# Nanobody variants against an Actinomyces Imm1 family immunity protein

The surface covered by the nanobody on this Actinomyces Imm1 family immunity protein consisted of β-strands and neighbouring loops. It mixed aromatic and sulfur-containing side chains with glycines and acidic residues.

Target sequence: MTERKDADMSAKHTVSWDDESGGHDSTESVDTIDLLIRKLNGLSRNCVMIFDDPQTIGVGGGENGKVIVYRTEDGATFYNLIGDQKADGTTELFACGQPGEFPDRTIVDIGIAALAVREFLSGKPSSFVWEMDE

Starting nanobody: QVQLVESGGGLVQAGGSLRLSCAASGFIKFILRVAWFRRAPGKEREFVAAIHWRVDTTFYTDSVKGRFTISRDHAKNTVSLQMNSLRPEDTAVYYCAAPFFPGIRIEDYAYWGQGTRVTVSA

Computed backbone of the complex, before any changes:
């Protein structure tokens, strides 16, 4: 007997996100979460975190359509989404309330981040490259 | 921004107990974990214990396993560190901290309290 259901696209997820009025907690569909991610601008909208405890996936940034994506399945081990594995610089992003310098290889376009989050929430094996944060 | 405030430090005899508390306030929606670090005189800060903000997954440095217990009170937005069987080596300033994003290393922690002093006398 399966202990958890297969992915249900109508399923709701606990999400924390921000906008011009501050931070919010809500329960949203995958399609709404996709819209929240695509609205990230690196200013008033700079963080979307999705909780399916103990699993978490989050997206931070948005300036010039650039974000970082991280995930954890157990609260102990964290992974960063990798875009261009050959990139060896850093870029400053304002993410989840703070400026930070991030390896360029972990910076992806918002469209890629939205797809990665949708895939993660579907429960299917990842088609993206992830690197353990050590 | 996020503010973290520690309390509960003090002077205690070896073998005794103390309970530290860390209150989180401000823009706390993006905190994933809260950790305790400590700094003994003349030493660098070291990790003590951490708890995941949303589930009760806990992590401890080896020297405190079995003696210290970290716990969370969702209703009060607080994290506590119960310290039992205290030793003189536990004397330190204890800090609560939260990382920027889901880092686990000390350099990943962006939000720090001001610290609370614990002194364990022989």
């Amino acid at each position: 007997m399966t202990e958890r259901k297969d992915a249900d696209m109508s399923a709701k997820h606990t999400v924390s996100w921000d906008d011009e009025s501050g931070g919010h907690d809500s329960t949203e569909s995958v399609d709404t979460i996709d819209l929240l991610i695509r609205k990230l601008n690196g200013l008033s909208r700079n963080c979307v975190m999705i909780f399916d405890d103990p699993q978490t996936i989050g997206v931070g940034g948005g300036e010039n359509g650039k974000v970082i994506v991280y995930r954890t399945e157990d609260g102990a081990t964290f992974y960063n989404l990798i875009g261009d594995q050959k990139a060896d610089g850093t870029t400053e992003l304002f993410a989840c309330g703070q400026p930070g310098e991030f390896p360029d290889r972990t910076i992806v376009d918002i469209g890629i981040a939205a797809l990665a989050v949708r895939e993660f929430l579907s429960g299917k094996p990842s088609s993206f490259v992830w690197e353990m944060d050590e | 921004q996020v503010q973290l405030v520690e309390s509960g430090g003090g002077l205690v005899q070896a073998g005794g107990s103390l309970r530290l508390s860390c209150a989180a306030s401000g823009f706390i929606k993006f905190i994933l974990r809260v950790a305790w670090f400590r700094r003994a005189p003349g030493k660098e800060r070291e990790f003590v214990a951490a708890i995941h903000w949303r589930v009760d997954t806990t992590f401890y440095t080896d020297s405190v396993k079995g003696r210290f217990t970290i716990s969370r009170d969702h209703a009060k937005n607080t994290v506590s560190l119960q310290m039992n069987s205290l030793r003189p080596e536990d004397t330190a300033v204890y800090y609560c901290a939260a990382p920027f994003f889901p880092g686990i290393r000390i350099e990943d922690y962006a939000y720090w309290g001001q610290g609370t002093r614990v002194t364990v006398s022989a």

All structures and changes in binding were computed, and none was measured experimentally. Numbering ran sequentially along each chain, not by an antibody scheme. Each candidate was built from and compared with the best design so far, called the parent sequence.

## F to W at position 100, D to Y at position 108

These CDR3 replacements left predicted binding about level and were not kept. The starting nanobody had no reliably modelled position on the target. In the candidate, W100 lay against target Q98, G100 and F102, and Y108 hydrogen-bonded to target D133, without evident benefit.

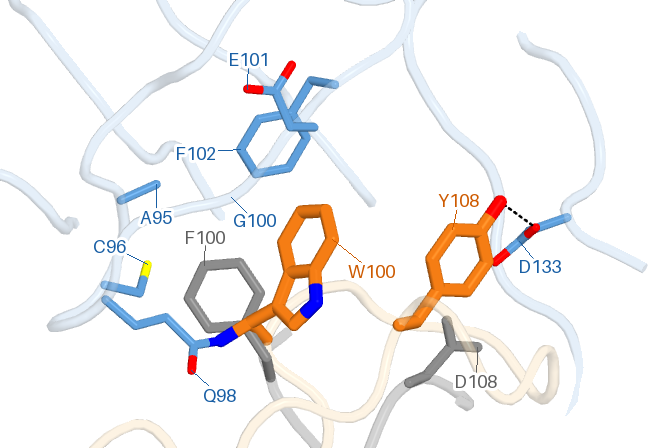
F to W at position 100 and D to Y at position 108 near target Q98, F102 and D133, with old side chains gray, new ones orange and target residues blue. Here and below, any dashes link polar atoms that lie close in one sampled model; the text counts only contacts that most of the models share.

## F to N at position 100, I to R at position 104

Two polar replacements in CDR3 gave a predicted gain and were carried forward. Where placement had been uncertain, N100 now rested on target C96 and Q98 and hydrogen-bonded to the C96 backbone, while R104 bonded to the backbone of target A76. Neither original side chain could form such bonds, so either replacement may have helped anchor the loop.

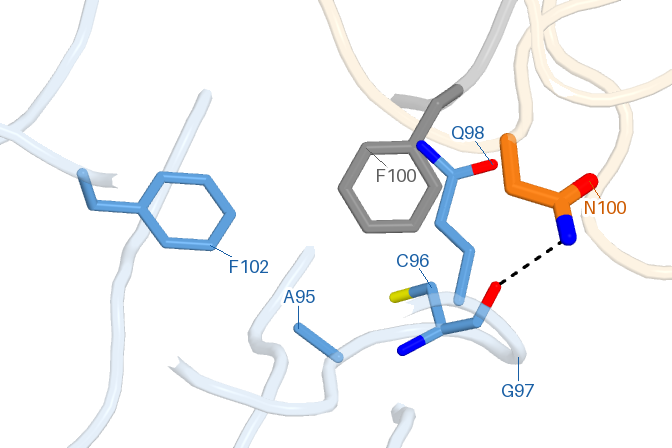
F to N at position 100, near target C96 and Q98.

## F to Y at position 30, L to S at position 32, N to R at position 100

A large predicted loss followed, and the binder could no longer be placed reliably. In the parent's CDR1, F30 had sat among target S16, W17, D18, C47, M49 and C96, and L32 against target Y70 and F78. Added polarity at these largely hydrophobic contacts, or removal of the N100 hydrogen bond, could have been responsible.

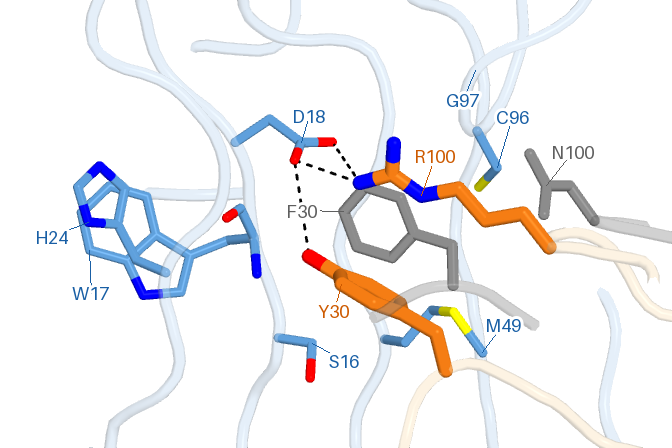
F to Y at position 30 and N to R at position 100, near target W17, M49 and C96.

## F to L at position 27, T to S at position 57, G to P at position 103

Altering all three CDRs produced a large predicted loss and an uncertain pose. Previously, F27 had covered target G22 and G23, T57 had hydrogen-bonded to the target D74 backbone, and the G103 backbone had bonded to target D133. Proline restricts the backbone and lacks an amide hydrogen, making it one plausible cause.

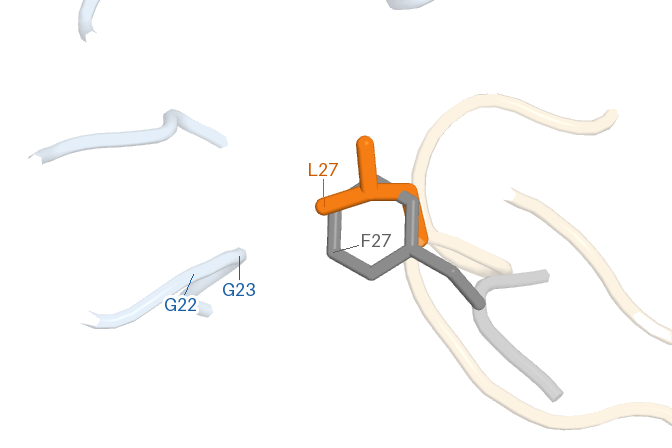
F to L at position 27, beside target G22 and G23.

## F to N at position 30, H to F at position 52, R to S at position 54

This candidate showed a large predicted loss, with no dependable placement. It gave up the F30 ring and the salt bridge from R54 in CDR2 to target D53. It also replaced H52, which had touched target G75 and F78, so the causes could not be separated.

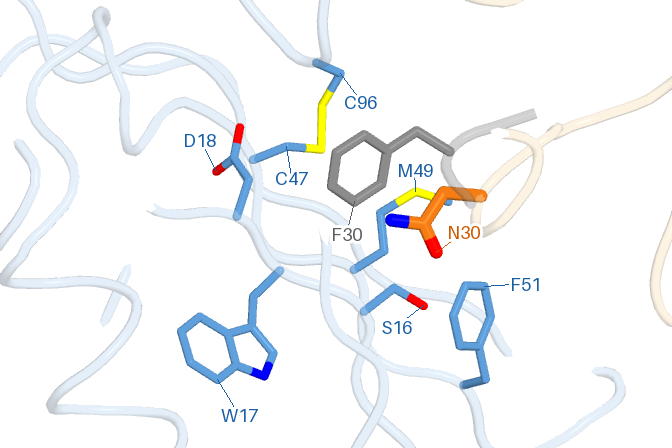
F to N at position 30, laid onto the parent's pose near target W17, C47 and M49.

## T to H at position 57

Histidine at this CDR2 position brought a predicted loss and left the pose unresolved. Threonine had touched target A76 while bonding to the target D74 backbone, a close fit that the bulkier ring probably could not reproduce.

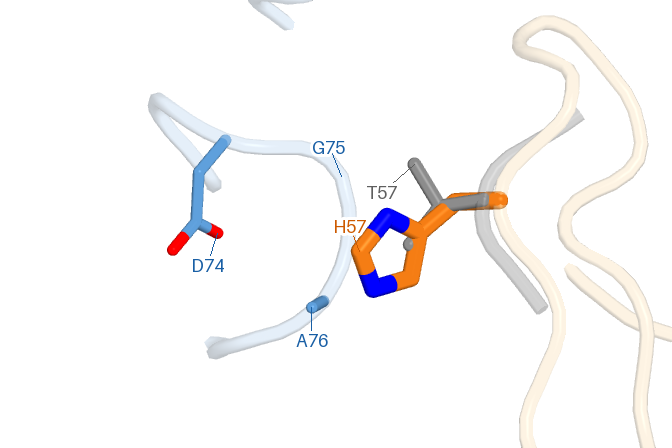
T to H at position 57, beside target D74, G75 and A76.

## R to I at position 54

This replacement alone caused a large predicted loss, leaving no trustworthy pose. Arginine had both leaned on target F51 and paired with target D53. Isoleucine is shorter and neutral, which suggested that reach, charge or both mattered.

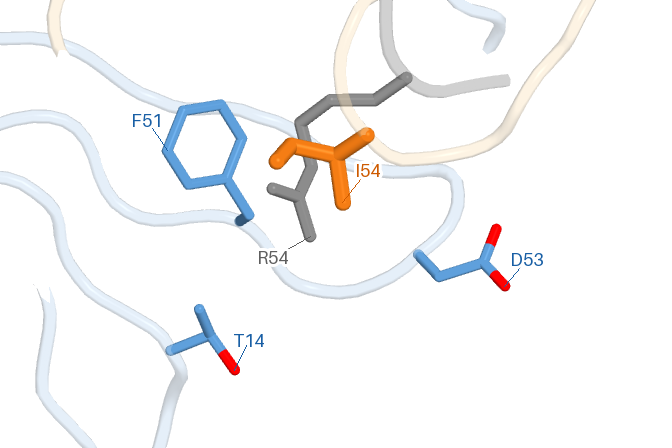
R to I at position 54, near target F51 and D53.

## K to T at position 29, F to M at position 101, A to Y at position 110

A large predicted gain made this candidate the parent sequence. In CDR3, F101 had touched target I68 and F102, whereas flexible M101 also reached target Y70, A95, C96 and Q98. Y110 extended alanine's contact with target Q98 to P99, and new hydrogen bonds joined the N100 backbone to target Q98 and Y111 to the target G97 backbone. In CDR1, T29 settled against target S16, giving up lysine's salt bridge to target D25. The closer CDR3 fit offered a likely explanation, although the replacements came together.

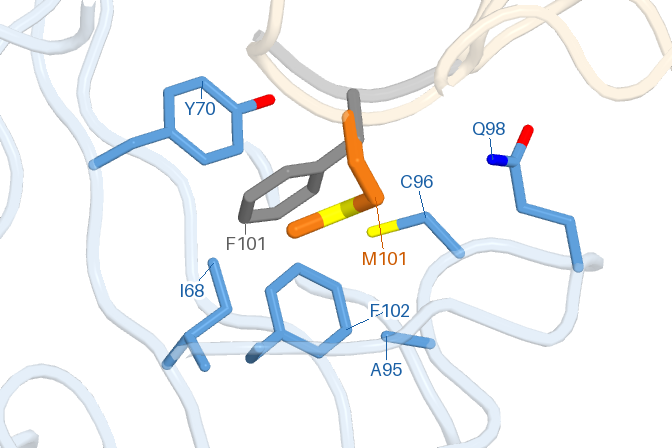
F to M at position 101, among target I68, Y70, C96 and F102.

## M to F at position 101

Restoring phenylalanine by itself resulted in a predicted loss. Of methionine's partners, the ring retained only target F102. This isolated a contribution from M101, probably because its pliable chain followed the surface better.

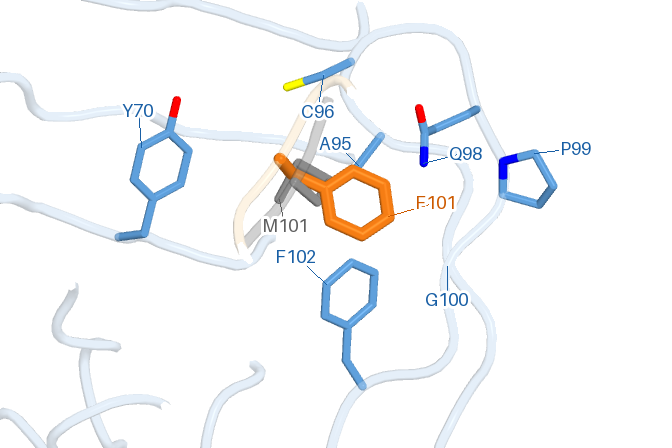
M to F at position 101, near target Y70, Q98 and F102.

## F to Y at position 27, Y to H at position 110

The predicted loss for this pair was large. Y27 left target G23, hydrogen-bonded to target D18 and touched target G97, while the smaller H110 kept target Q98 but lost P99. The new bond apparently did not offset the disturbed packing.

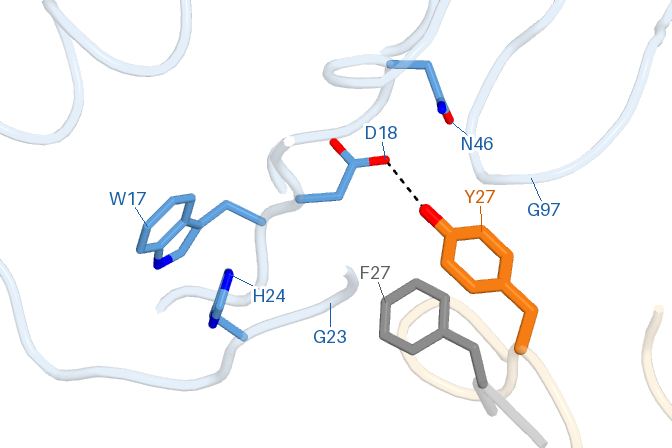
F to Y at position 27, near target D18, G23 and G97.

## F to S at position 27, H to T at position 52, G to N at position 103

Together these led to a large predicted loss. S27 made no stable contact, and T52 kept target G75 but lost A76 and F78. N103 only grazed target D133, where glycine had formed a backbone hydrogen bond. Thinner contact at any of these sites could have contributed.

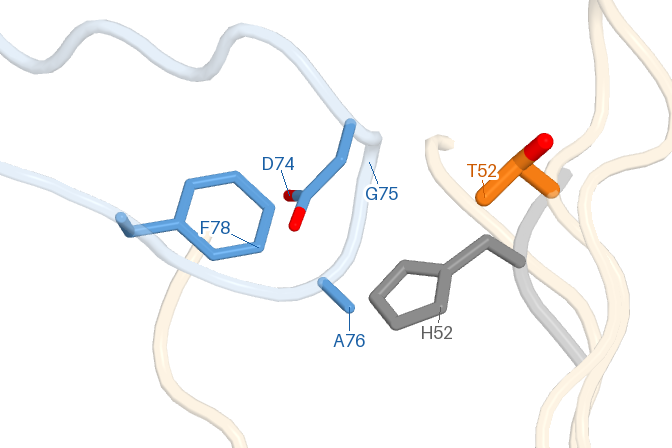
H to T at position 52, beside target G75, A76 and F78.

## T to L at position 29, M to F at position 101, Y to A at position 110

This combination gave a large predicted loss and a different pose. L29 met target Y70 and Q98 instead of S16, F101 moved to target T14 and F51, and A110 had no lasting partner. Removing the M101 and Y110 contacts together may have unseated CDR3.

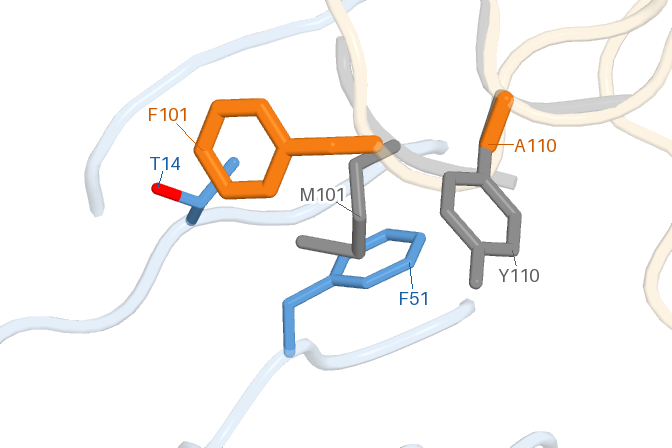
M to F at position 101 and Y to A at position 110, with target T14 and F51 and the old binder laid onto the new pose.

## T to K at position 29, H to M at position 52, R to K at position 54

The outcome was a large predicted loss. K29 regained its salt bridge to target D25, and M52 shifted toward target D74, away from A76 and F78. K54 still touched target F51 but did not pair with target D53, suggesting that positive charge alone could not replace arginine's longer, forked side chain.

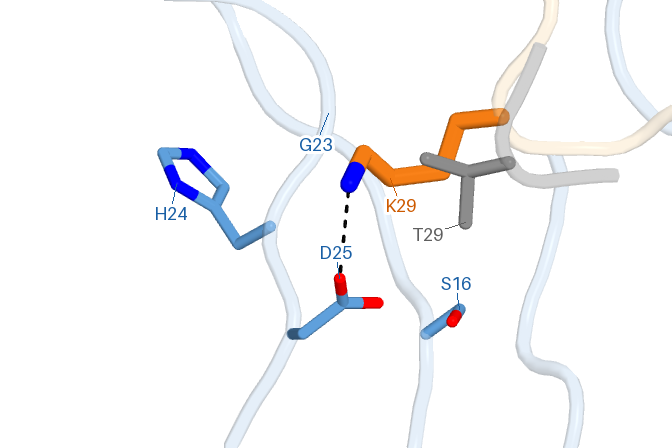
T to K at position 29, near target S16, H24 and D25.

## H to M at position 52

On its own, this replacement yielded a predicted gain and was kept. M52 touched only target A76, whereas histidine had also met target G75 and F78, so local contacts did not explain the result. CDR1 may have seated better, since F27 gained target H24, and T29 gained target F51 and a hydrogen bond to target D25. The preceding candidate's loss therefore probably involved one or both lysines.

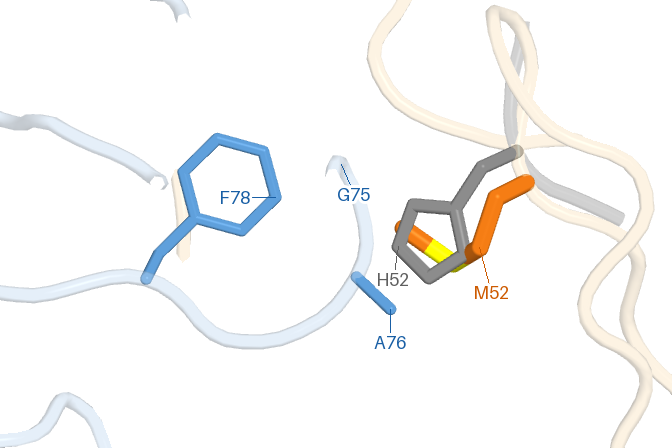
H to M at position 52, beside target G75, A76 and F78.

## T to I at position 29, M to F at position 101

These replacements registered a predicted loss. I29 lay on target S16, G23 and H24 but lacked a hydroxyl to bond with target D25. F101 spread onto target P99 and G100 while losing I68 and Y70. Either exchange could have been unfavorable.

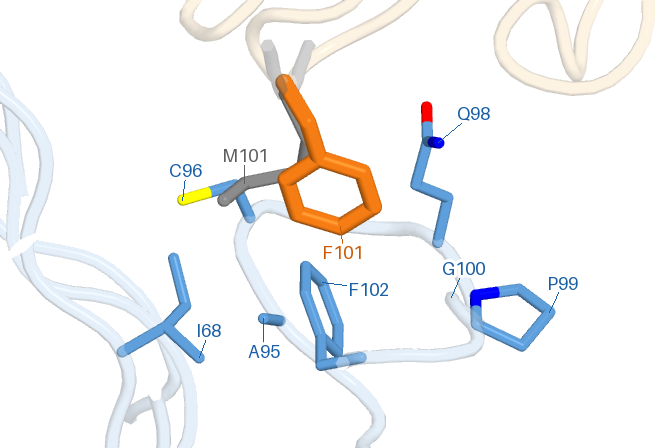
M to F at position 101, near target I68, P99 and F102.

## F to R at position 27, M to V at position 52, Y to Q at position 110

A large predicted loss accompanied this set. R27 merely brushed target S21 and G22, where phenylalanine had covered target G23 through D25. V52 traded target A76 for G75, Q110 lost target P99, and T29 lost its bond to target D25. Removing the broad aromatic faces plausibly contributed.

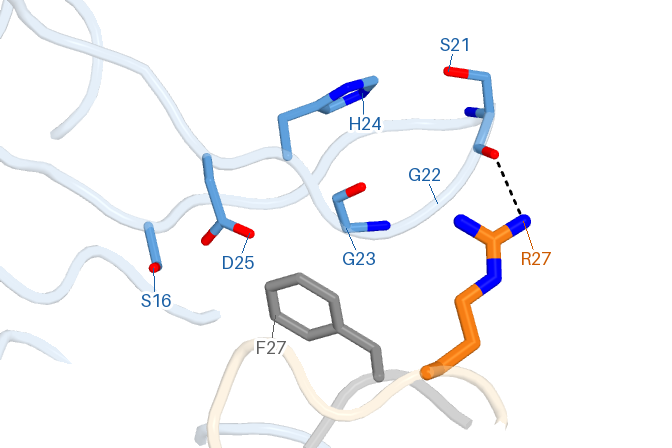
F to R at position 27, near target S21 through D25.

## The highest-ranked design

The best sequence showed a large predicted gain over the start and a confidently modelled interface. It carried K to T at position 29, H to M at position 52, F to N at position 100, F to M at position 101, I to R at position 104 and A to Y at position 110.

Final nanobody: QVQLVESGGGLVQAGGSLRLSCAASGFITFILRVAWFRRAPGKEREFVAAIMWRVDTTFYTDSVKGRFTISRDHAKNTVSLQMNSLRPEDTAVYYCAAPNMPGRRIEDYYYWGQGTRVTVSA

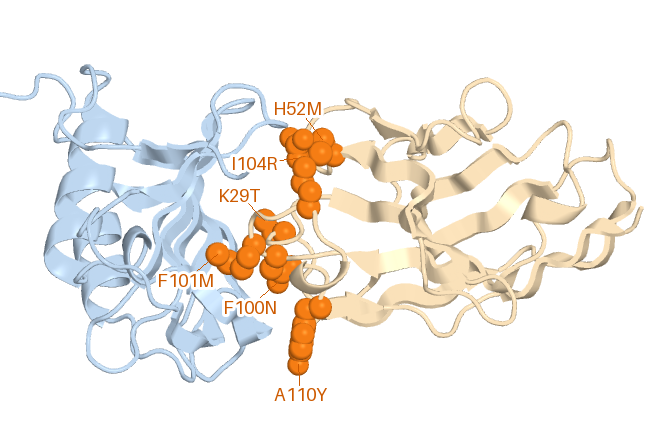
The whole final complex, with the target pale blue, the binder pale orange and side chains that differ from the start as orange spheres.

## What the predictions favored

In CDR3, the predictions favored flexible, hydrophobic M101, which reached target Y70 as phenylalanine there never did. Around it, they favored small, polar N100 bonding to the target C96 backbone, G103 beside target D133, and aromatic Y110 over target Q98 and P99. R104 was carried along, but its contact did not persist.

In CDR1, the preferred arrangement placed nonpolar F27 over target G23 through D25, F30 against target W17, C47 and M49, and L32 on target Y70 and F78, with T29 hydrogen-bonding to target D25. In CDR2, it paired R54 with target D53 and set M52 and compact T57 against target A76.

Single replacements supported the choices at binder positions 52, 54, 57 and 101, while the others rested on grouped changes. The predictions argued most directly against isoleucine at 54, histidine at 57 and phenylalanine at 101, and more tentatively against replacing G103 or making the aromatic residues at 27, 30 and 110 smaller or more polar.